Mutating a minibinder against an anti-sigma factor antagonist

The target is an anti-sigma factor antagonist from the Bacteroidota/Chlorobiota group.

Target sequence: MNEKLQILKERTEDVEIIFVGGILDAHTAPILENSIKETIENGIVRIIFNLKDLEYISSAGLGVFMAFIEEIRNKNGDFKFAEMKEKIYSIFELLGFHLIFDILKSNDEAINYFKNNYLKKNEW

Starting binder: MKLSEEEVRELVKERLREKVEEYEGDPIADLIFDFLYHAVEYSPSIAEELVERQIEVAEENGEDFSEEFIEDLKEILRILRRRRQ

Modelled complex:
């Protein structure tokens, strides 16, 4: 498999948008993991994952988000997802992600959710 | 109730490993159990919440999920809840 994962970051105030494109699987997951680690090390805990160009995600890829979410929320941050394709959304819905994370239509909507302090309840 | 977080993590992982094998050839069940394996590795409390939501979804769509599958999720949830007193 060609392990082509593309990561691009944009910073807006205290929010970082991480664009994730291509294939997120066990082979490429460390790339995203390292990118998230860098963002946290820079003191940013409000992260938007823009998945517009994400074509494939495996269970190992989904696990990357789980590796960091507890730390992020303990620091009063969160993950939000934006612009994913219908096929990716179906996977998130099947796993229950849509009930514990905000999945939004655009980066601007996700930024507004952070500004308005909207938090997705997940039974805590 | 009586089990440490590490004991629960290991017990849940073993049960999930068994379920991935039992449901081989069912891509939906395989994805769910394999993902939960990763989730419990990182955070048993988040895994517990995910399993609760998955049971809720499966019960609301009972035509798409067998009683056996739902009971298997409930078994995982019961084990995860043994972290609590």
């Amino acid at each position: 498999m060609n392990e082509k994962l593309q990561i691009l970051k944009e910073r807006t105030e205290d929010v970082e948008i991480i664009f994730v494109g291509g294939i997120l699987d066990a082979h490429t997951a460390p790339i995203l993991e390292n990118s998230i680690k860098e963002t946290i090390e820079n003191g940013i805990v409000r992260i938007i994952f823009n998945l517009k160009d994400l074509e494939y995600i495996s269970s190992a890829g989904l696990g990357v988000f789980m590796a960091f979410i507890e730390e992020i929320r303990n620091k009063n941050g969160d993950f939000k997802f934006a612009e994913m394709k219908e096929k990716i959304y179906s996977i998130f819905e099947l796993l229950g992600f849509h009930l514990i994370f905000d999945i939004l239509k655009s980066n601007d909507e996700a930024i507004n959710y952070f500004k308005n302090n909207y938090l997705k309840k997940n039974e805590w | 109730m009586k089990l440490s977080e590490e004991e629960v993590r290991e017990l849940v992982k073993e049960r999930l490993r068994e379920k991935v094998e039992e449901y081989e050839g069912d891509p939906i069940a395989d994805l769910i159990f394999d993902f939960l394996y990763h989730a419990v590795e990182y955070s048993p409390s988040i895994a517990e919440e995910l399993v609760e939501r998955q049971i809720e979804v499966a019960e609301e769509n009972g035509e798409d999920f067998s009683e056996e599958f739902i009971e298997d999720l409930k078994e995982i949830l019961r084990i995860l809840r043994r972290r609590r007193q």

None of these binders has been made or tested, so all structures and binding effects are predictions.

The first variant has threonine in place of the binder's Ser43, a loop residue hydrogen-bonded to the target's Glu70. Relative to the starting design, our first incumbent, it seems to leave predicted binding unaffected. Threonine packs against the target's Met66 and Glu70 while binder Ser45 picks up a hydrogen bond to Glu70, apparently an even trade.

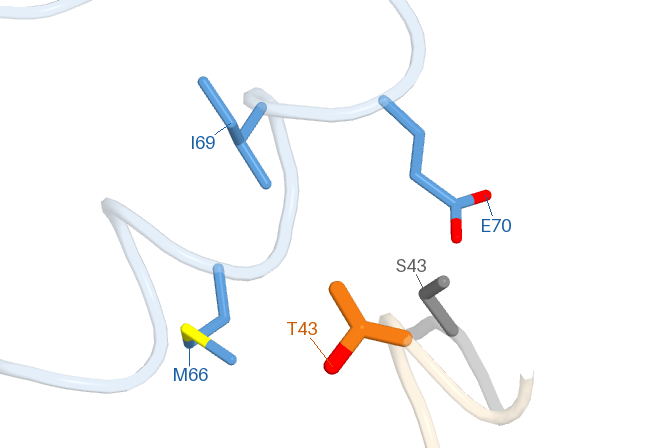
Threonine (orange) in place of Ser43 (gray), with target residues Met66, Ile69 and Glu70 (blue). Each close-up shows one of several predicted models, with close polar atoms joined by dashes; the text follows the consensus of the predictions, so the two can differ.

Next is lysine in place of Leu50, which sits on binder helix 3 against the target's Phe97 and Ile100. The predicted outcome is a large loss against the incumbent. No reliable bound arrangement emerges; perhaps lysine's charged tip finds no partner in this greasy patch.

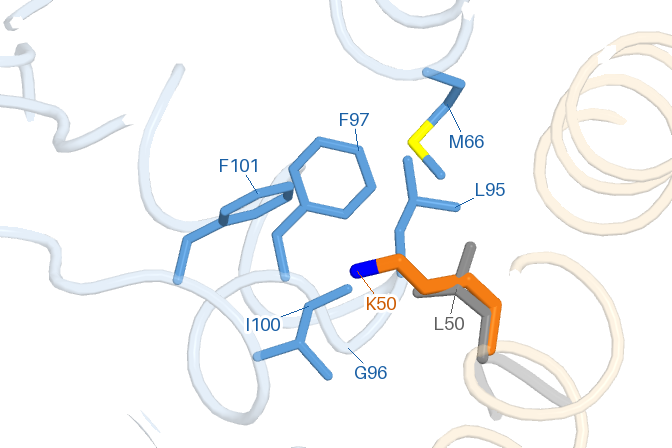
Lysine in place of Leu50, overlaid on the earlier design's pose, near target Met66, Phe97 and Ile100.

On binder helix 2, Asp34 rests against and hydrogen-bonds to the target's Ser59. With glutamate in its place, the binder shows no change in predicted affinity. The longer side chain only grazes Ser59, so that hydrogen bond looks dispensable, although binder Ile46 also gains contact with target Ile69.

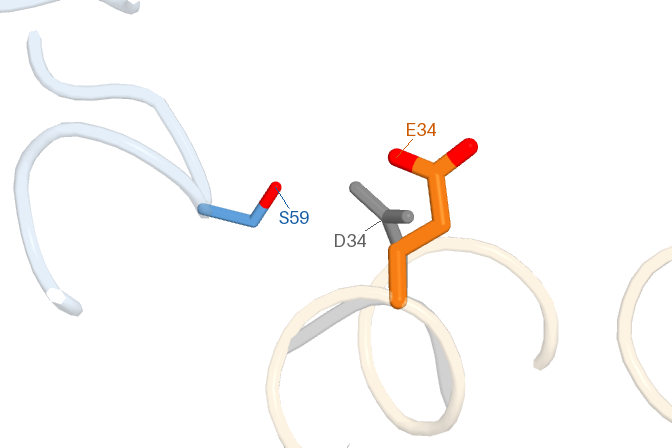
Glutamate in place of Asp34, beside target Ser59.

Now take leucine in place of Asp34 together with methionine in place of Phe35, whose helix 2 ring contacts the target's Leu62, Met66, Leu95 and Phe97. As I read the prediction, the pair is a non-event for binding. Leucine hardly reaches Ser59, and binder Gln54 loses its hydrogen bond to the target backbone. Methionine keeps all the ring's partners except Met66, so a flexible hydrophobe can apparently serve in this combination.

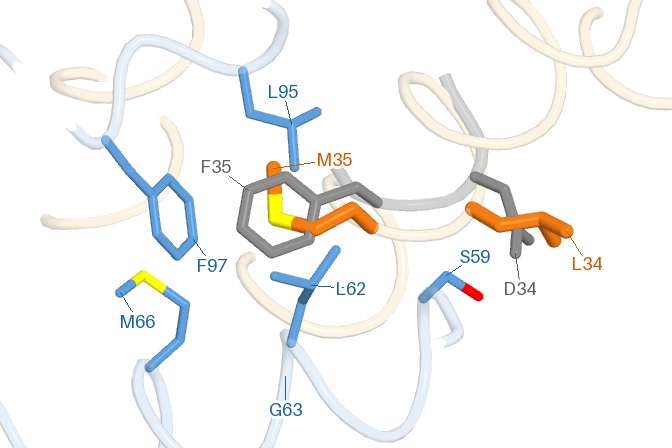
Leucine in place of Asp34 and methionine in place of Phe35, with target Ser59, Leu62, Met66, Leu95 and Phe97.

The binder's Gln54, on helix 3, packs against target Leu95 and hydrogen-bonds to its backbone. Of the incumbent and a variant with alanine in its place, the better predicted binder is the incumbent. The variant's placement is uncertain. Alanine lacks both glutamine's reach and its amide, and the previous variant suggests that losing the hydrogen bond alone need not explain the drop.

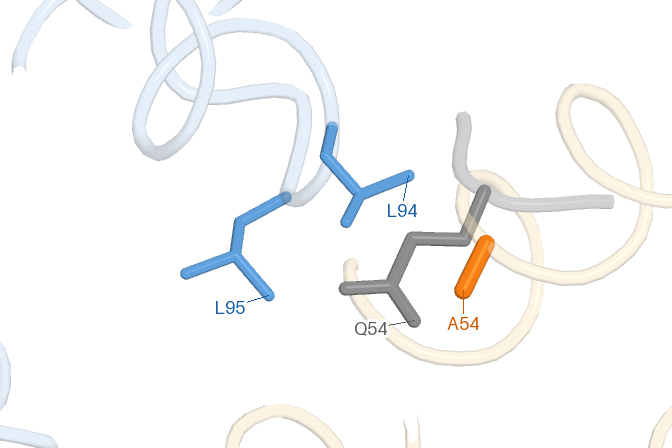
Alanine in place of Gln54, with target Leu94 and Leu95.

Then comes isoleucine in place of Glu49, a helix 3 residue lying against the target's Ile100. One would expect this variant to bind more tightly, and it becomes the incumbent. Ile49 contacts target Glu123, and binder Ile46 now reaches Trp124. Removing an acid from between a hydrophobic patch and an acidic residue plausibly lets the target's tail settle closer.

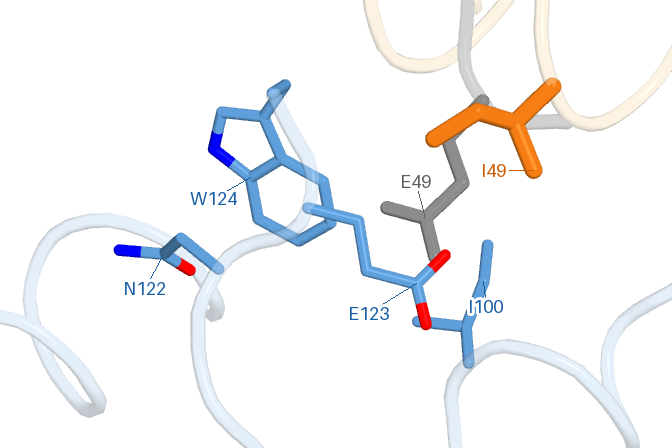
Isoleucine in place of Glu49, with target Ile100, Glu123 and Trp124.

Another variant combines methionine in place of Phe35, the ring in the target's Leu62, Met66, Leu95 and Phe97 cluster, with tyrosine in place of Ser43, which has no persistent target contact in this incumbent. The pair seems to strongly disfavor complex formation, and the model cannot place the binder with confidence. Methionine was tolerated earlier, which makes the bulky tyrosine a suspect, but the background differs and neither mutation is isolated.

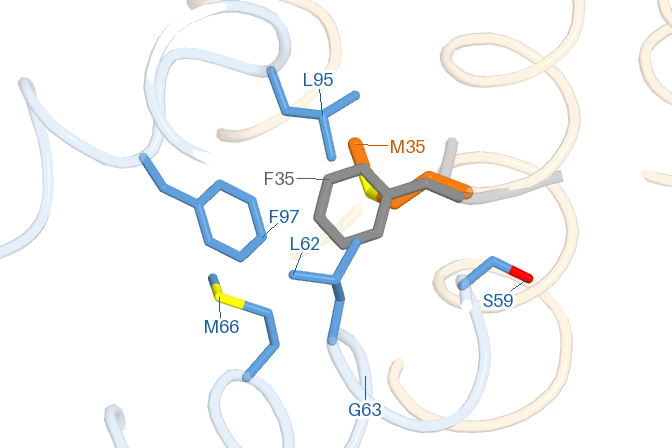
Methionine in place of Phe35, with target Leu62, Met66, Leu95 and Phe97.

The binder's Tyr42, on helix 2, covers the target's Gly63, Met66 and Ala67. For leucine in its place, the computed outcome is a loss. Leucine keeps Met66 and Ala67 but misses Gly63, and binder His38 loses target Ala60. Glycine and alanine leave a shallow surface that a broad ring probably covers better.

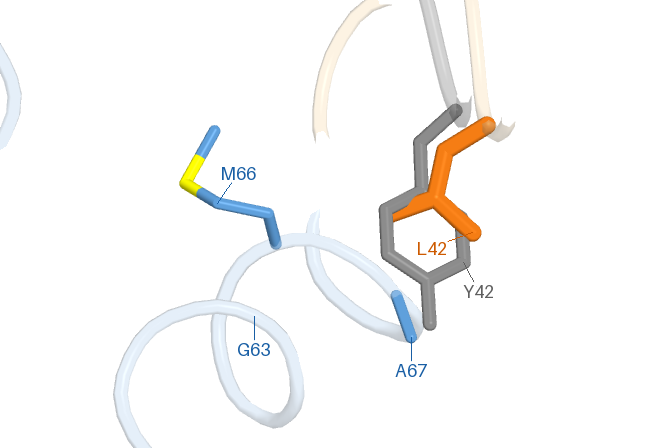
Leucine in place of Tyr42, with target Gly63, Met66 and Ala67.

With arginine in place of Leu50, which now touches the target's Gly96 and Ile100, the binder shows about the incumbent's predicted affinity. Arginine packs against target Met66 and Phe97 and hydrogen-bonds to the Leu95 backbone, while binder Ile32, Ile46 and Arg53 lose contacts. Finding a polar partner may be why it fares better than lysine did, though the incumbent has also changed since then.

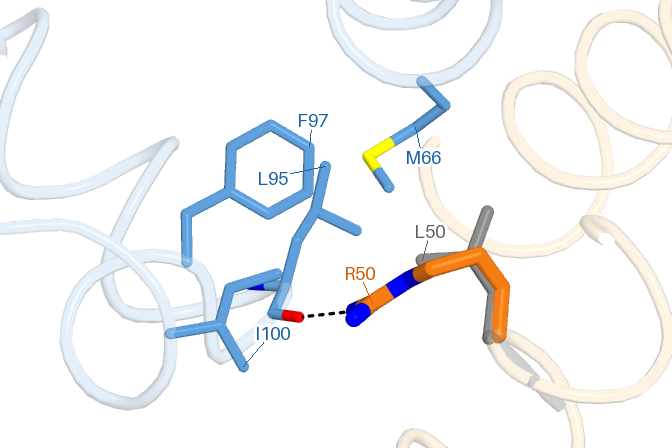
Arginine in place of Leu50, with the earlier binder overlaid on the new pose, near target Met66, Leu95 and Phe97.

On binder helix 3, Arg53 hydrogen-bonds to the target's His98 and leans on Leu99, while Val57 just brushes Leu94. The way I see it, valine in place of Arg53 plus glutamate in place of Val57 is a predicted wash. Both new residues only skim the target. New contacts from binder Ile46 to Glu70 and from Gln54 to the Leu94 backbone may compensate.

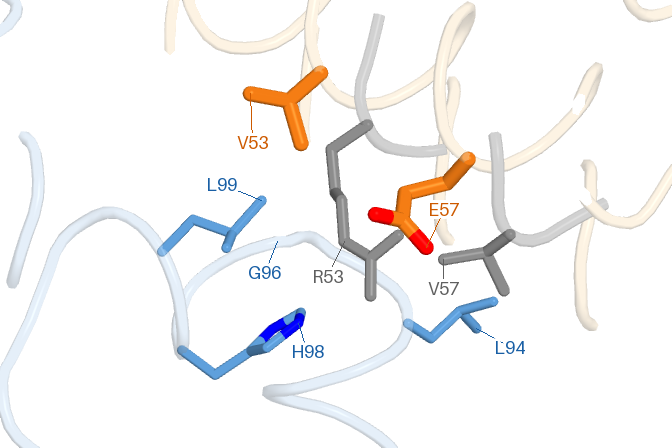
Valine in place of Arg53 and glutamate in place of Val57, with target Leu94, Gly96, His98 and Leu99.

What about histidine in place of Arg53, the same partner of target His98 and Leu99? Of the two designs, the variant is by far the better predicted binder, and it takes over as incumbent. The ring packs against target Gly96, His98 and Leu99 and hydrogen-bonds to the Glu93 backbone. Binder His38 also gains Gly63, and Ile46 gains Ile100. A compact ring that both packs and bonds probably fits here better than flexible arginine or small valine.

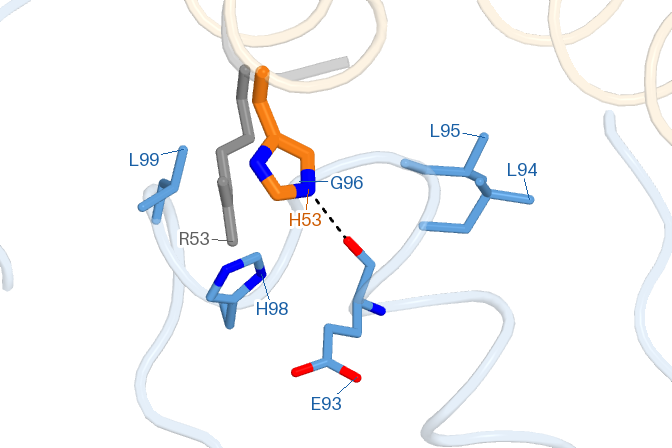
Histidine in place of Arg53, with target Glu93, Gly96, His98 and Leu99.

Threonine in place of Ser43 returns, with the serine again hydrogen-bonded to target Glu70. One would expect this variant to bind about as tightly as the incumbent. Threonine trades the bond for packing against Glu70, and binder Ala39 meets target Met66. Either small hydroxyl residue seems adequate.

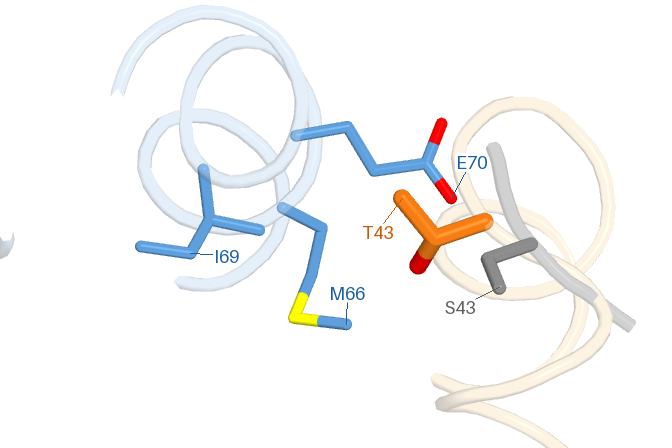
Threonine in place of Ser43, with target Met66, Ile69 and Glu70.

Next, phenylalanine goes in place of Ile46, which packs from helix 3 against the target's Met66, Ile100 and Trp124, and serine in place of His53, the partner of the Glu93 backbone. The pair is predicted to sharply disfavor complex formation. Phenylalanine keeps isoleucine's contacts and adds target Phe101, but serine loses the backbone bond and His98. Helix 2 contacts also shift, with binder Leu31 and Asp34 no longer packing against Ser59. Losing histidine is a plausible cause, though the mutations cannot be separated.

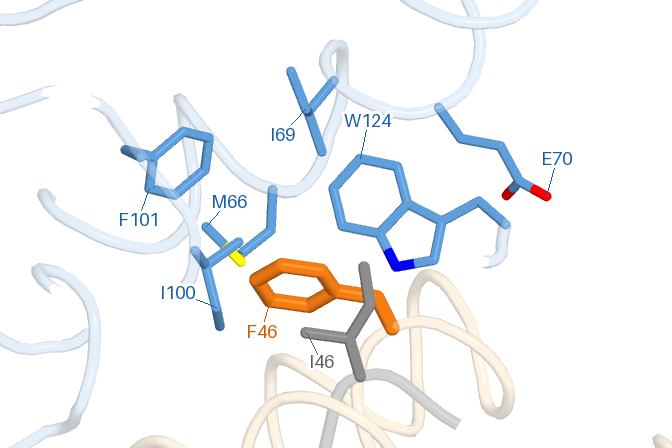
Phenylalanine in place of Ile46, with target Met66, Ile100, Phe101 and Trp124.

Another pairing puts glutamate in place of Ser43, the partner of target Glu70, and valine in place of Ile46, by Met66, Ile100 and Trp124. The predicted outcome is a loss. Glutamate makes no lasting contact, valine falls short of Trp124, and binder Tyr42 swaps Ala67 for Ile69 and Glu70. Repulsion between the glutamates, reduced packing, or both could be responsible.

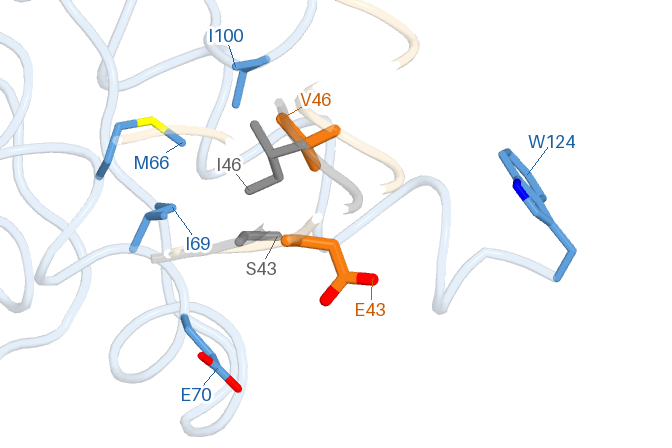
Glutamate in place of Ser43 and valine in place of Ile46, with target Met66, Glu70, Ile100 and Trp124.

With histidine in place of Gln54, which bonds to the target's Leu95 backbone, the binder shows a large loss of predicted affinity. Histidine still touches Leu95 but makes no hydrogen bond, and binder Leu31, Ile32 and His38 lose contacts. The rigid ring probably cannot mimic glutamine's fit and disturbs the seating of helix 2.

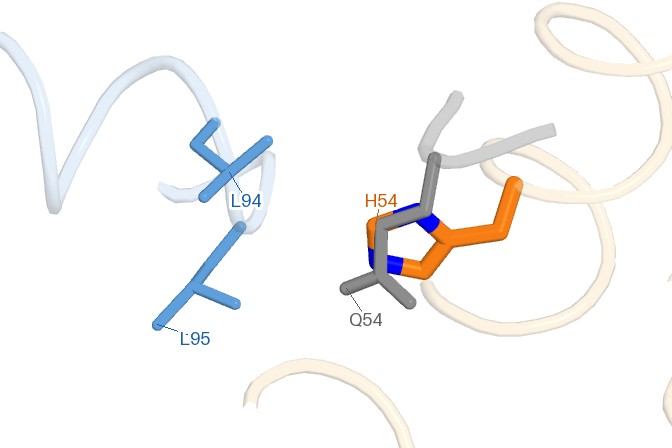
Histidine in place of Gln54, with target Leu94 and Leu95.

Consider tyrosine in place of both His38, on helix 2 over the target's Ser59, Ala60 and Gly63, and Ile46, against Met66, Ile100 and Trp124. I read the pair as a predicted gain, making it the incumbent. Tyr38 keeps histidine's partners. Tyr46 retains Ile100, trades Met66 and Trp124 for Ile69, Glu70 and Arg73, and hydrogen-bonds to Arg73. Binder Ala39 and Leu50 pick up Met66, while Asp34 leaves Ser59. A ring with a polar tip seems suited to this partly charged edge, but neither tyrosine can be credited alone.

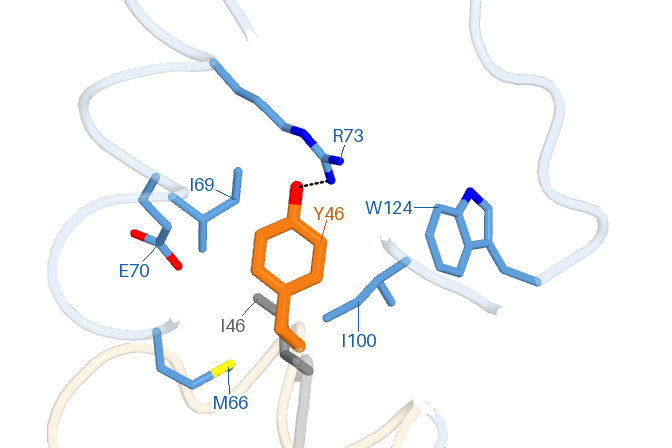
Tyrosine in place of Ile46, with target Ile69, Glu70, Arg73 and Ile100.

That incumbent is the best design overall, carrying Tyr38, Tyr46, Ile49 and His53. It has a confidently modelled interface and far better predicted binding than the starting design.

Final binder: MKLSEEEVRELVKERLREKVEEYEGDPIADLIFDFLYYAVEYSPSYAEILVEHQIEVAEENGEDFSEEFIEDLKEILRILRRRRQ

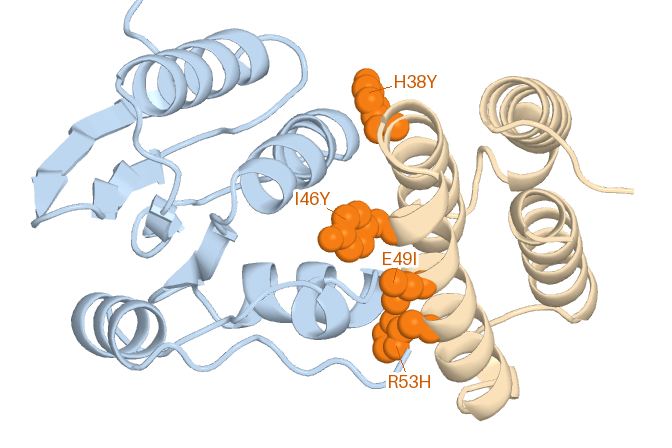
The final complex, with the target pale blue, the binder pale orange and the side chains that differ from the start as orange spheres.

For this target, the predictions favor a hydrophobic center with well-placed polar groups around it. Binder Phe35 and Leu50 cover the target's Leu62, Met66, Leu95, Phe97 and Ile100, while Ile28 and Ile32 meet Leu94. Histidine at binder position 53 and glutamine at 54 pack closely and bond to the target backbone at Glu93 and Leu95. Position 49 prefers isoleucine to glutamate, 42 prefers tyrosine to leucine, and tyrosines at 38 and 46 help as a pair. Position 43 accepts serine or threonine, and 34 looks permissive.

The predictions argue against lysine at 50, leucine at 42, and alanine or histidine at 54. A bulky or acidic residue at 43, valine or phenylalanine at 46, and serine at 53 also deserve caution, though each lost only in combination with another mutation.